# Designing a nanobody against a HicB-like antitoxin

A protein surface scattered with carboxylates is comfortable in water, and a binder that covers it has to make up for the water it displaces. The site considered here, on a HicB-like antitoxin domain protein from Rhodospirillales, mixed such acidic groups with nonpolar side chains and exposed backbone, spread over strands, loops and a helical face. The binder was a 121-residue nanobody, mutated by a script, with each step built on the best design so far, called the working design. All structures were modelled, and every gain, loss or tie reported here is a computational estimate, not a measurement.

Target sequence: MQKTFPVVIETDEAGGYSAFFPDLPGCAGAGDTVEECYSDATQALVMHLAGMLEDGDPIPDATRLADVVVDDDVQVADLLLVTATVPGRKTRINTTLDSALLAAIDGVTTNRSAFLEDAALAELKRRNSAP

Starting nanobody: QVQLQESGGGLVQPGGSLRLSCAASGRSVRGYAMSWFRQAPGKEREFVATALGGGGRTFYADSVQGRFTVSRDNAKNTVYLQMNSLKPEDTAVYYCAISRHYRGPGSPDYWGQGTQVTVSS

This is the structural model for those sequences.
């Protein structure tokens, strides 16, 4: 899945750059240029979100870029959007299904787990979309 | 480069209090998770506490819960560890560490040099 968050890039005393995410305390980046800092912050975002999913912590909603409030002591170099692709965490489960249904599933896929996951996602979306 | 400088260690009697400070220099660390670890002689380094940035959550090892408080001052680029009700088992070198992502307790990006805390009669 893809997630997009605003990042604040600030200038450092030594003339470098630091990045922080208003929505994600503990996720940070750094670099000698804005571009390096942005790249480092992007990598940090991927790792941070992956760690949150692994621990079962809910990923927060992103603050809109226009709504980001920055403390007066921050010397802002840029306000940017960072998009990260975060792989889903998989958990092994045991379940029991009708044997004729399993045979039908195996007839249309070589990956039973992926089929079941896709079906579950589709059903969840259907339930959330019901008028 | 980020450099971390701990201070505030010393000798204290059981039941006493100390406040450790860790000042970061070289870069702003307001976005980082800032943590305290400790290492007693002959033992592995162990996690003590973390303060996430931006008014985020704090976490404590079970052995210090209720006795230690971590806090931070982003304008001063500093994290603090208030240690109350100290016990001889708290005797260790205390290290400040920072991580650029979620709670990375196994792989902090930068470490301080440590400050000695000794709890003894």
């Amino acid at each position: 899945m893809q997630k997009t968050f605003p990042v604040v890039i600030e200038t450092d005393e030594a003339g470098g750059y630091s990045a922080f995410f208003p929505d994600l305390p503990g996720c940070a980046g750094a670099g000698d240029t804005v571009e390096e800092c942005y790249s480092d912050a992007t990598q940090a975002l991927v790792m941070h979100l992956a760690g949150m999913l692994e621990d079962g912590d809910p990923i927060p909603d992103a603050t809109r870029l226009a709504d980001v409030v920055v403390d007066d002591d921050v010397q802002v170099a840029d306000l940017l959007l960072v998009t990260a692709t975060v792989p889903g965490r998989k958990t092994r489960i045991n379940t029991t299904l009708d044997s004729a249904l399993l045979a039908a599933i195996d007839g249309v896929t070589t990956n039973r787990s992926a089929f079941l996951e896709d079906a579950a996602l589709a059903e969840l979306k259907r339930r959330n979309s019901a008028p | 480069q980020v450099q971390l400088q701990e201070s505030g260690g010393g000798l204290v009697q059981p039941g006493g209090s100390l406040r450790l400070s860790c000042a970061a220099s070289g870069r702003s660390v307001r976005g980082y998770a800032m943590s305290w670890f400790r290492q007693a002689p002959g033992k592995e380094r162990e996690f003590v506490a973390t303060a996430l940035g931006g008014g985020g959550r704090t976490f404590y090892a079970d052995s210090v819960q209720g006795r230690f408080t971590v806090s931070r001052d982003n304008a001063k680029n500093t994290v603090y560890l208030q240690m109350n009700s100290l016990k001889p088992e708290d005797t260790a070198v205390y290290y400040c560490a920072i991580s650029r992502h979620y709670r990375g307790p196994g792989s902090p990006d930068y470490w301080g040099q440590g400050t000695q805390v000794t709890v003894s009669s």

Residues are numbered sequentially along each chain, not by an antibody scheme. In the starting model, the nanobody's CDR1 loop lay against the target's strands, CDR2 sat beside a target loop, and CDR3 reached the helical face.

Step 1. R27Y/R30E/L52F ranked far worse, and the starting design was kept. In CDR1, Arg27 had formed a salt bridge with the target's Asp32, and Arg30 had paired with its Glu10 and Asp73. Leu52 in CDR2 had rested on the target's Pro25. The variant could not be placed reliably. Removing two positive charges and adding a negative one beside acids was probably costly, though no single mutation could be blamed.

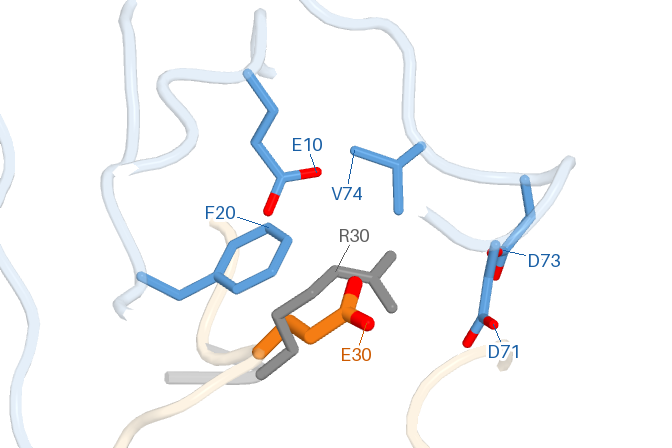
R30E overlaid on the earlier pose near target Glu10, Phe20 and Asp73, with the old side chain gray, the new one orange and target residues blue. Here and below, any dashes link polar atoms that lie close in one sampled model; the text follows the consensus of the predictions, so the two can differ.

Step 2. With R27I alone, predicted binding was much weaker, so Arg27 stayed. The arginine had lain along the target's Asp12 and Ala30 while reaching Asp32. Isoleucine offers hydrocarbon but neither the length nor the charge, which may be why no dependable binding mode emerged.

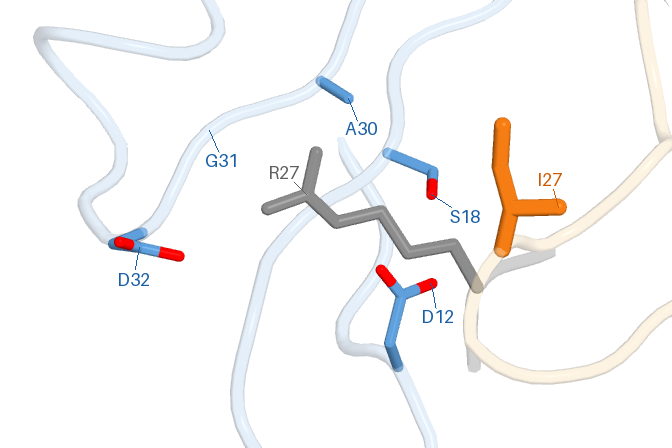
R27I overlaid on the earlier pose, with target Asp12, Ala30 and Asp32.

Step 3. S28H/L52Y/H101Y ranked better and became the working design. In CDR1, His28 gave up serine's hydrogen bond to the target's Glu10, but lay against Glu10 and Asp12, bonded to the backbone of Thr11, and retained main-chain bonds to Asp12 and Ser18. Tyr52 covered the target's Gly26 as well as Pro25. In CDR3, Tyr101 kept the backbone bond to Gly26 and added Ala44 to its helical partners, Met47 and His48. Each larger side chain covered more target, although this step could not apportion the credit.

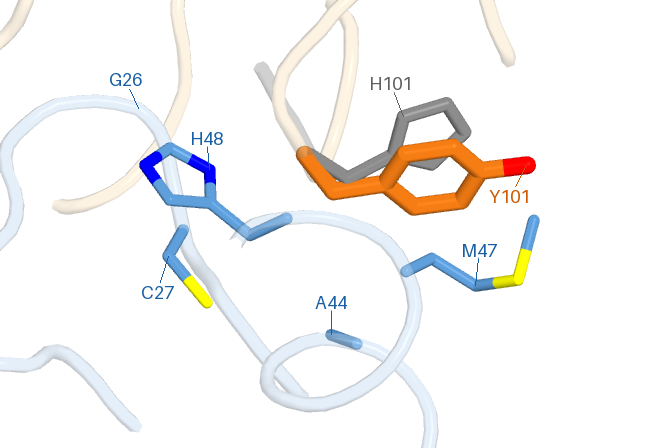
H101Y with target Gly26, Ala44, Met47 and His48.

Step 4. G104Y was computed to be strongly unfavorable and was dropped. Gly104 in CDR3 had made no lasting contact with the target, and the tyrosine variant had no trustworthy pose, so contacts did not explain the loss. Glycine may have allowed a backbone shape that the loop needed.

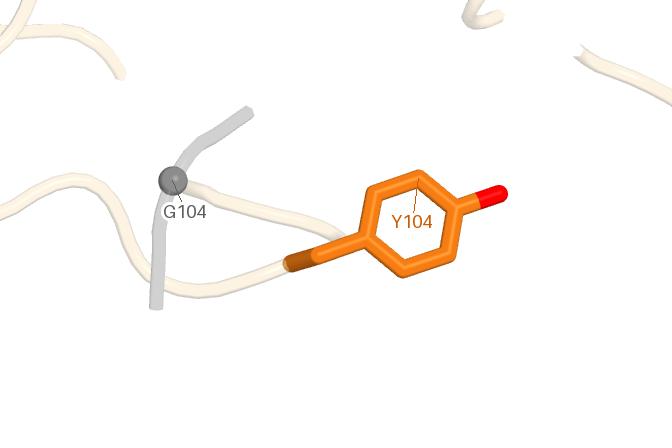
G104Y overlaid on the earlier pose, with no target residue close enough to draw.

Step 5. The reversion H28S decreased predicted affinity, and His28 was retained. Serine recovered its hydrogen bond to the target's Glu10 and kept the main-chain bonds, but lost the ring's contact with Glu10 and Asp12 and the bond to Thr11. This isolated one mutation from step 3 and suggested that histidine's broader coverage was worth more than the hydroxyl's bond.

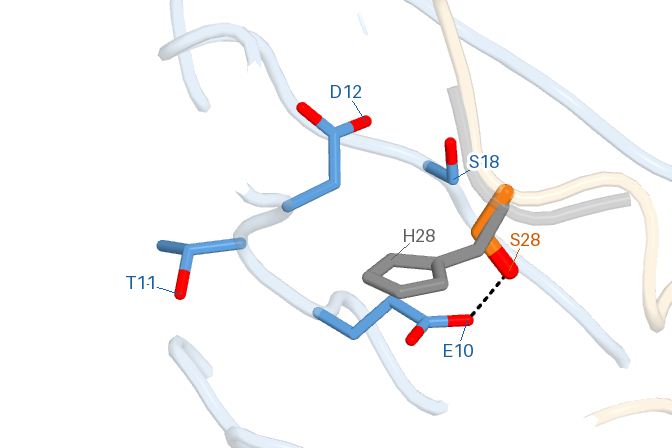
H28S with target Glu10, Thr11, Asp12 and Ser18.

Step 6. R27I/H28S/P108A ranked far below the working design and was discarded, with no credible pose. By now Arg27 bridged both Asp12 and Asp32 of the target and bonded to the backbone of its Tyr17 and Gly31. Both CDR1 mutations had already been unfavorable singly, so little could be learned about CDR3's Pro108, which had no persistent target contact.

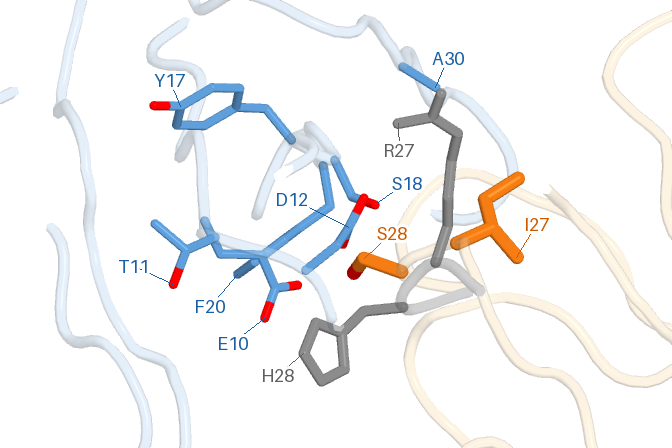
R27I/H28S overlaid on the earlier pose, with target Glu10, Asp12, Tyr17 and Ala30.

Step 7. Predicted binding was far weaker for R30N/Y32W/R103N, which was set aside. Arg30 had lain over the target's Phe20 and Val74 while pairing with Glu10 and Asp73, a dual role that short, neutral asparagine is poorly equipped for. Tyr32 in CDR1 had touched the target's Ala28, and Arg103 in CDR3 had paired with its Glu54. Without a reliable model of the new complex, lost charge could not be separated from tryptophan's extra bulk.

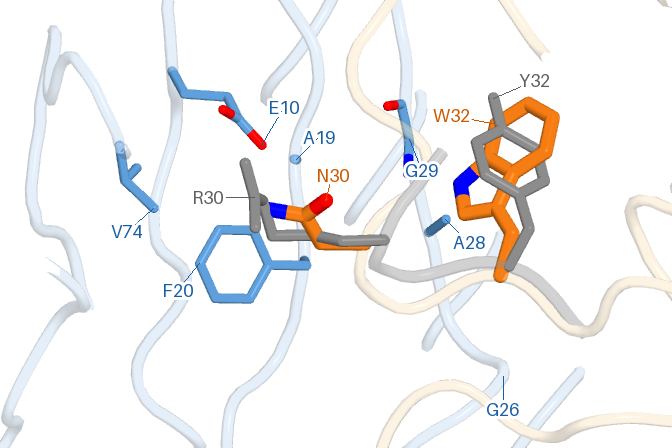
R30N/Y32W overlaid on the earlier pose, with target Glu10, Phe20, Ala28 and Val74.

Step 8. S99H ranked much worse, leaving the working design unchanged. Ser99 in CDR3 had only grazed the target's Gly26, and histidine found no stable partner. The damage appeared nearby: Tyr101 lost its backbone bond to Gly26, and Tyr102 lost its main-chain bond to the target's His48 and its packing against Asp55. The larger ring probably pushed the loop out of position.

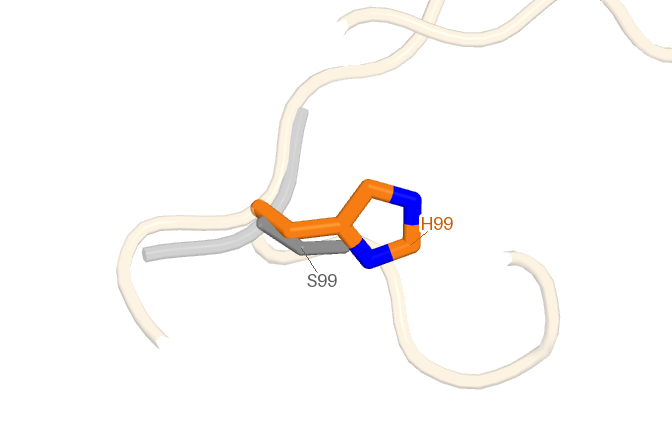
S99H, with no target residue close enough to draw.

Step 9. R27I, now applied alone to the newer working design, sharply decreased predicted affinity and was rejected. This time there was a pose to inspect. Isoleucine merely brushed the target's Ser18 and Ala30, arginine's salt bridges and hydrogen bonds were gone, and neighboring His28 lost its main-chain bond to Asp12. Arg27 apparently helped hold that stretch of CDR1 in place.

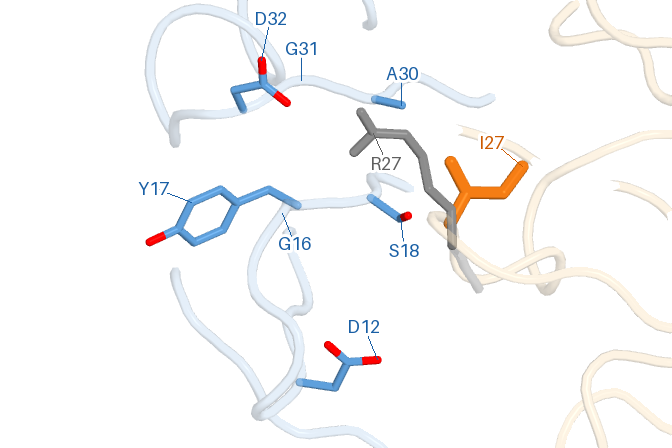
R27I with target Asp12, Tyr17, Ser18, Ala30 and Asp32.

Step 10. G53D in CDR2 was computed to be highly unfavorable, so glycine remained. Gly53 had skimmed the target's Pro25 and Gly26, while aspartate only skimmed Pro25. Over in CDR1, Arg27 lost its bond to the backbone of the target's Gly31, and His28 lost its main-chain bond to Asp12. A side chain here may have shifted how the nanobody sat, and negative charge was unlikely to help near an acidic surface.

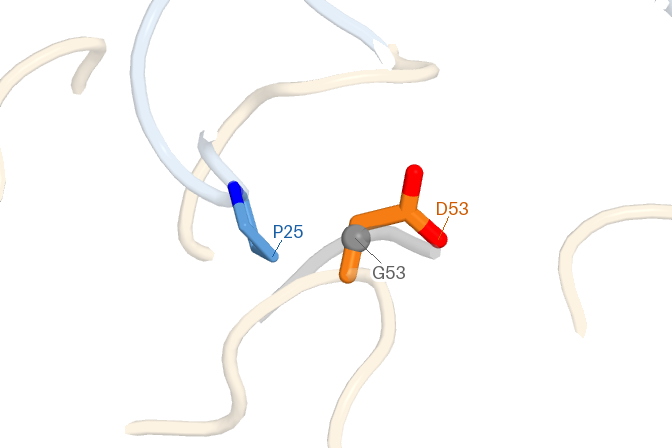
G53D beside target Pro25.

Step 11. G53R/G55S/Y101S ranked far worse and was not kept. Its placement on the target was uncertain. Serine lacked the ring that Tyr101 had laid against the helix, and arginine filled a position where aspartate had also been unfavorable, hinting that size mattered there whatever the charge. Gly55 in CDR2 had held no lasting contact. The three effects could not be disentangled.

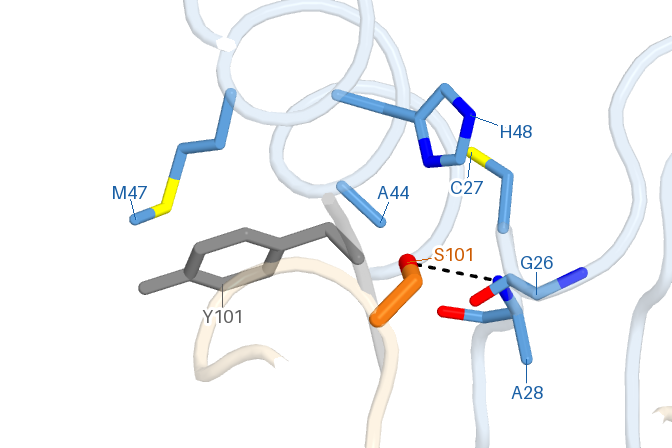
Y101S with target Gly26, Ala44, Met47 and His48.

Step 12. For G55L/R100K/Y101N, predicted affinity decreased steeply, and the working design stood. Arg100 in CDR3 had made a backbone bond to the target's Ala28 and engaged Asp40 through both a salt bridge and a bond to its backbone. Lysine keeps the charge but lacks arginine's flat array of hydrogen-bond donors. Asparagine also removed the ring at 101, and leucine added bulk to CDR2. With no convincing pose, any of these might have contributed.

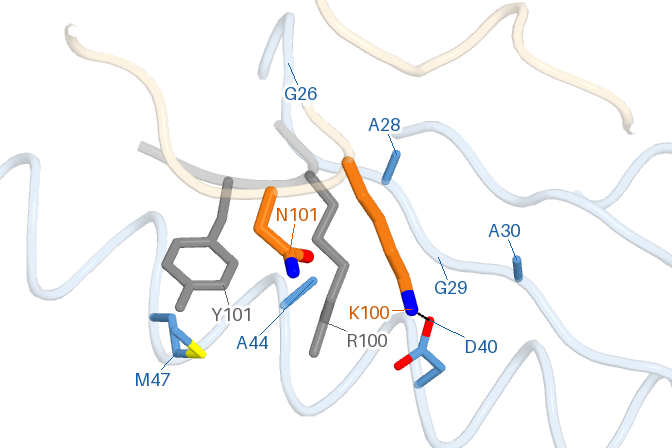
R100K/Y101N with target Ala28, Asp40, Ala44 and Met47.

Step 13. G31I/Y101F/Y102H gave much weaker predicted binding and was abandoned. The nanobody's Gly31, in CDR1, had bonded backbone to backbone with the target's Gly26 and Cys27, a close approach that a branched side chain could obstruct. Tyr102 had spanned the target's His48, Gly51 and Met52 and hydrogen-bonded to Asp55 and Asp57, a long reach for histidine. The complex was too uncertain to show whether Tyr101's hydroxyl mattered.

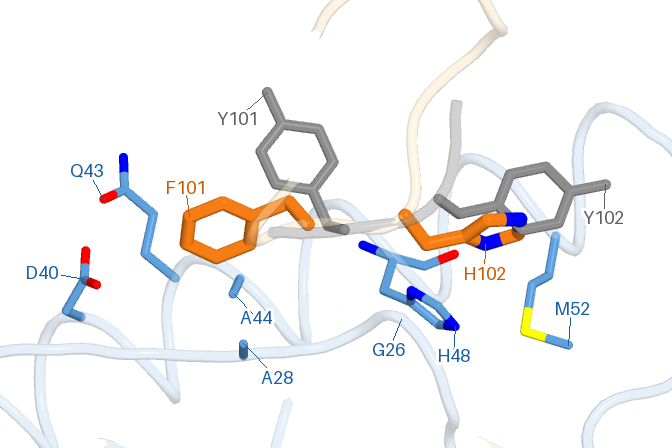
Y101F/Y102H overlaid on the earlier pose, with target Gly26, Ala44, His48 and Met52.

Step 14. R103I ranked about the same, and the working design was not replaced. Arginine's salt bridge to the target's Glu54 disappeared, and isoleucine made no regular contact in its place. That ion pair evidently contributed little, perhaps because water competed well for both charges.

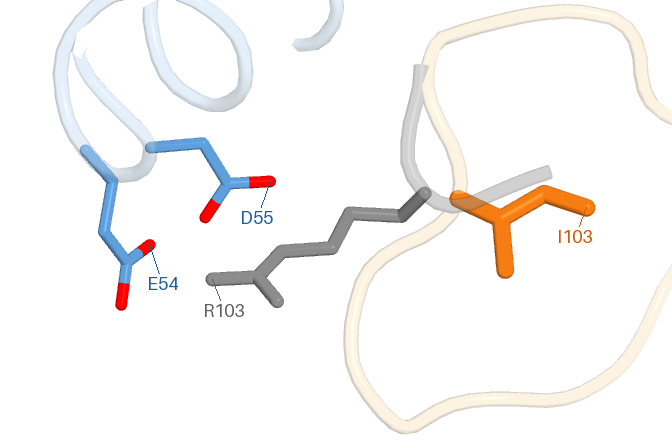
R103I near target Glu54 and Asp55.

Step 15. Y102M was computed to be very unfavorable, so Tyr102 was kept. Methionine could in principle supply nonpolar contact with the target's helix, but it has neither a flat ring nor a hydroxyl for the aspartates at 55 and 57. No reliable pose was found, consistent with this position needing one or both features.

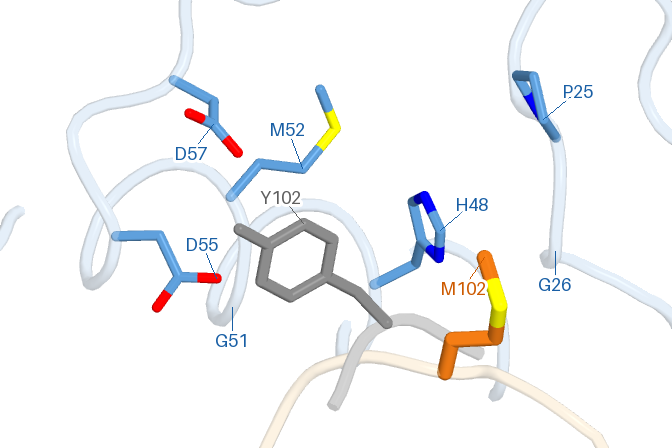
Y102M with target His48, Gly51, Met52, Asp55 and Asp57.

Step 16. With R103P, predicted affinity increased, and the mutation joined the working design. Like isoleucine, proline gave up the salt bridge to the target's Glu54 and formed no lasting contact, so contacts did not account for the gain. Since isoleucine had been neutral, removing the charge was an unlikely explanation. Proline's restricted backbone may instead have steadied CDR3 right beside Tyr102.

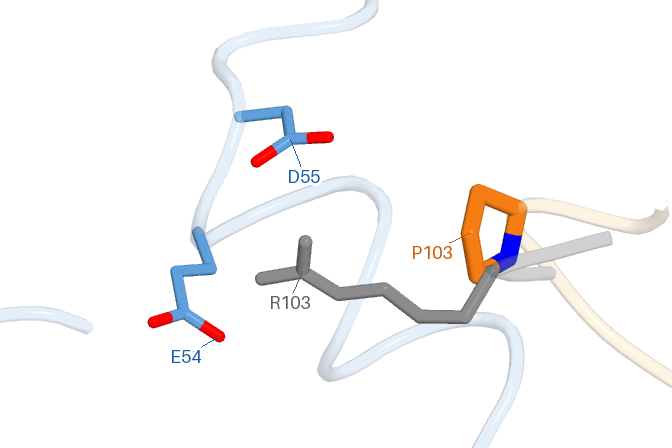
R103P near target Glu54 and Asp55.

Step 17. H28T ranked worse and was not adopted. Threonine still touched the target's Glu10 and kept the main-chain bond to Ser18, but lost the interactions with Thr11 and Asp12. Next door, Arg27 lost its packing against the target's Asp12 and Gly31 and its bond to the latter's backbone. As with serine, a small hydroxyl side chain seemed unable to replace the ring.

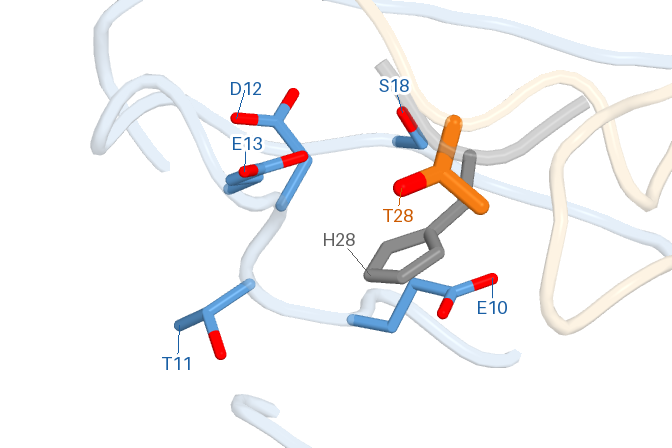
H28T with target Glu10, Thr11, Asp12 and Ser18.

Step 18. R30A/G31L/Y101L made predicted binding far weaker and was rejected. Alanine removed Arg30's means of pairing with the target's Glu10 and Asp73, leucine at 31 added bulk where the two backbones had met, and leucine at 101 replaced the ring on the helix. All were plausible liabilities, but the variant had no dependable pose and none was tested alone.

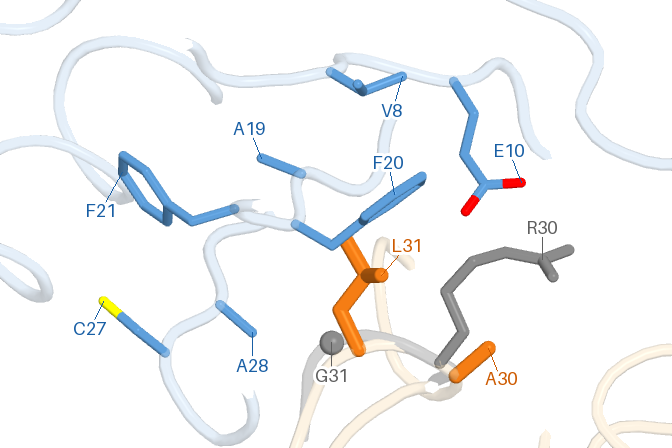
R30A/G31L overlaid on the earlier pose, with target Glu10, Phe20, Cys27 and Ala28.

The best design overall came from step 16 and carried S28H/L52Y/H101Y/R103P. It ranked far better than the start, and its interface was predicted with confidence.

Final nanobody: QVQLQESGGGLVQPGGSLRLSCAASGRHVRGYAMSWFRQAPGKEREFVATAYGGGGRTFYADSVQGRFTVSRDNAKNTVYLQMNSLKPEDTAVYYCAISRYYPGPGSPDYWGQGTQVTVSS

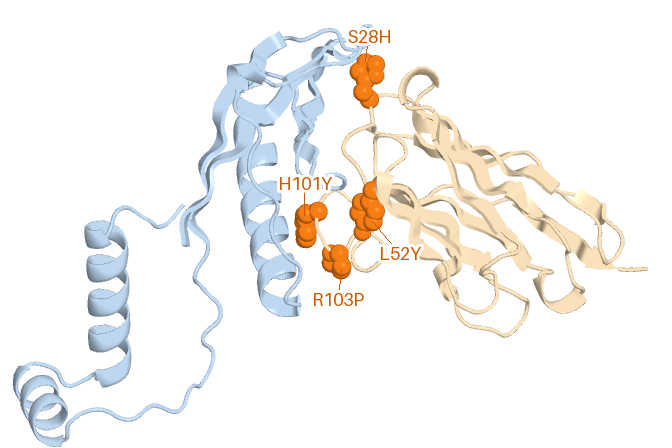
The whole final complex, with the target pale blue, the nanobody pale orange and the side chains that differ from the start shown as orange spheres.

For this target, the predictions favor a nanobody with arginines facing the acids: Arg27 at the target's Asp12 and Asp32, Arg30 at Glu10 and Asp73, and Arg100 at Asp40. The case is strongest for Arg27, since the other two were changed only in combinations. They also favor rings that cover surface while offering polar bonds, with His28 preferred to serine or threonine and Tyr102 to methionine. Tyr52 and Tyr101 fit that pattern without having been isolated. At position 103, proline is favored over a salt bridge.

The models suggest preserving the backbone bonds from the nanobody's positions 31, 100 and 101 to the target's Gly26, Cys27 and Ala28, probably with glycine at 31. They disfavor trading Arg27 or Tyr102 for purely nonpolar side chains, and adding bulk at the nanobody's Gly53, Ser99 or Gly104, which hardly touched the target yet were computed to be costly to enlarge.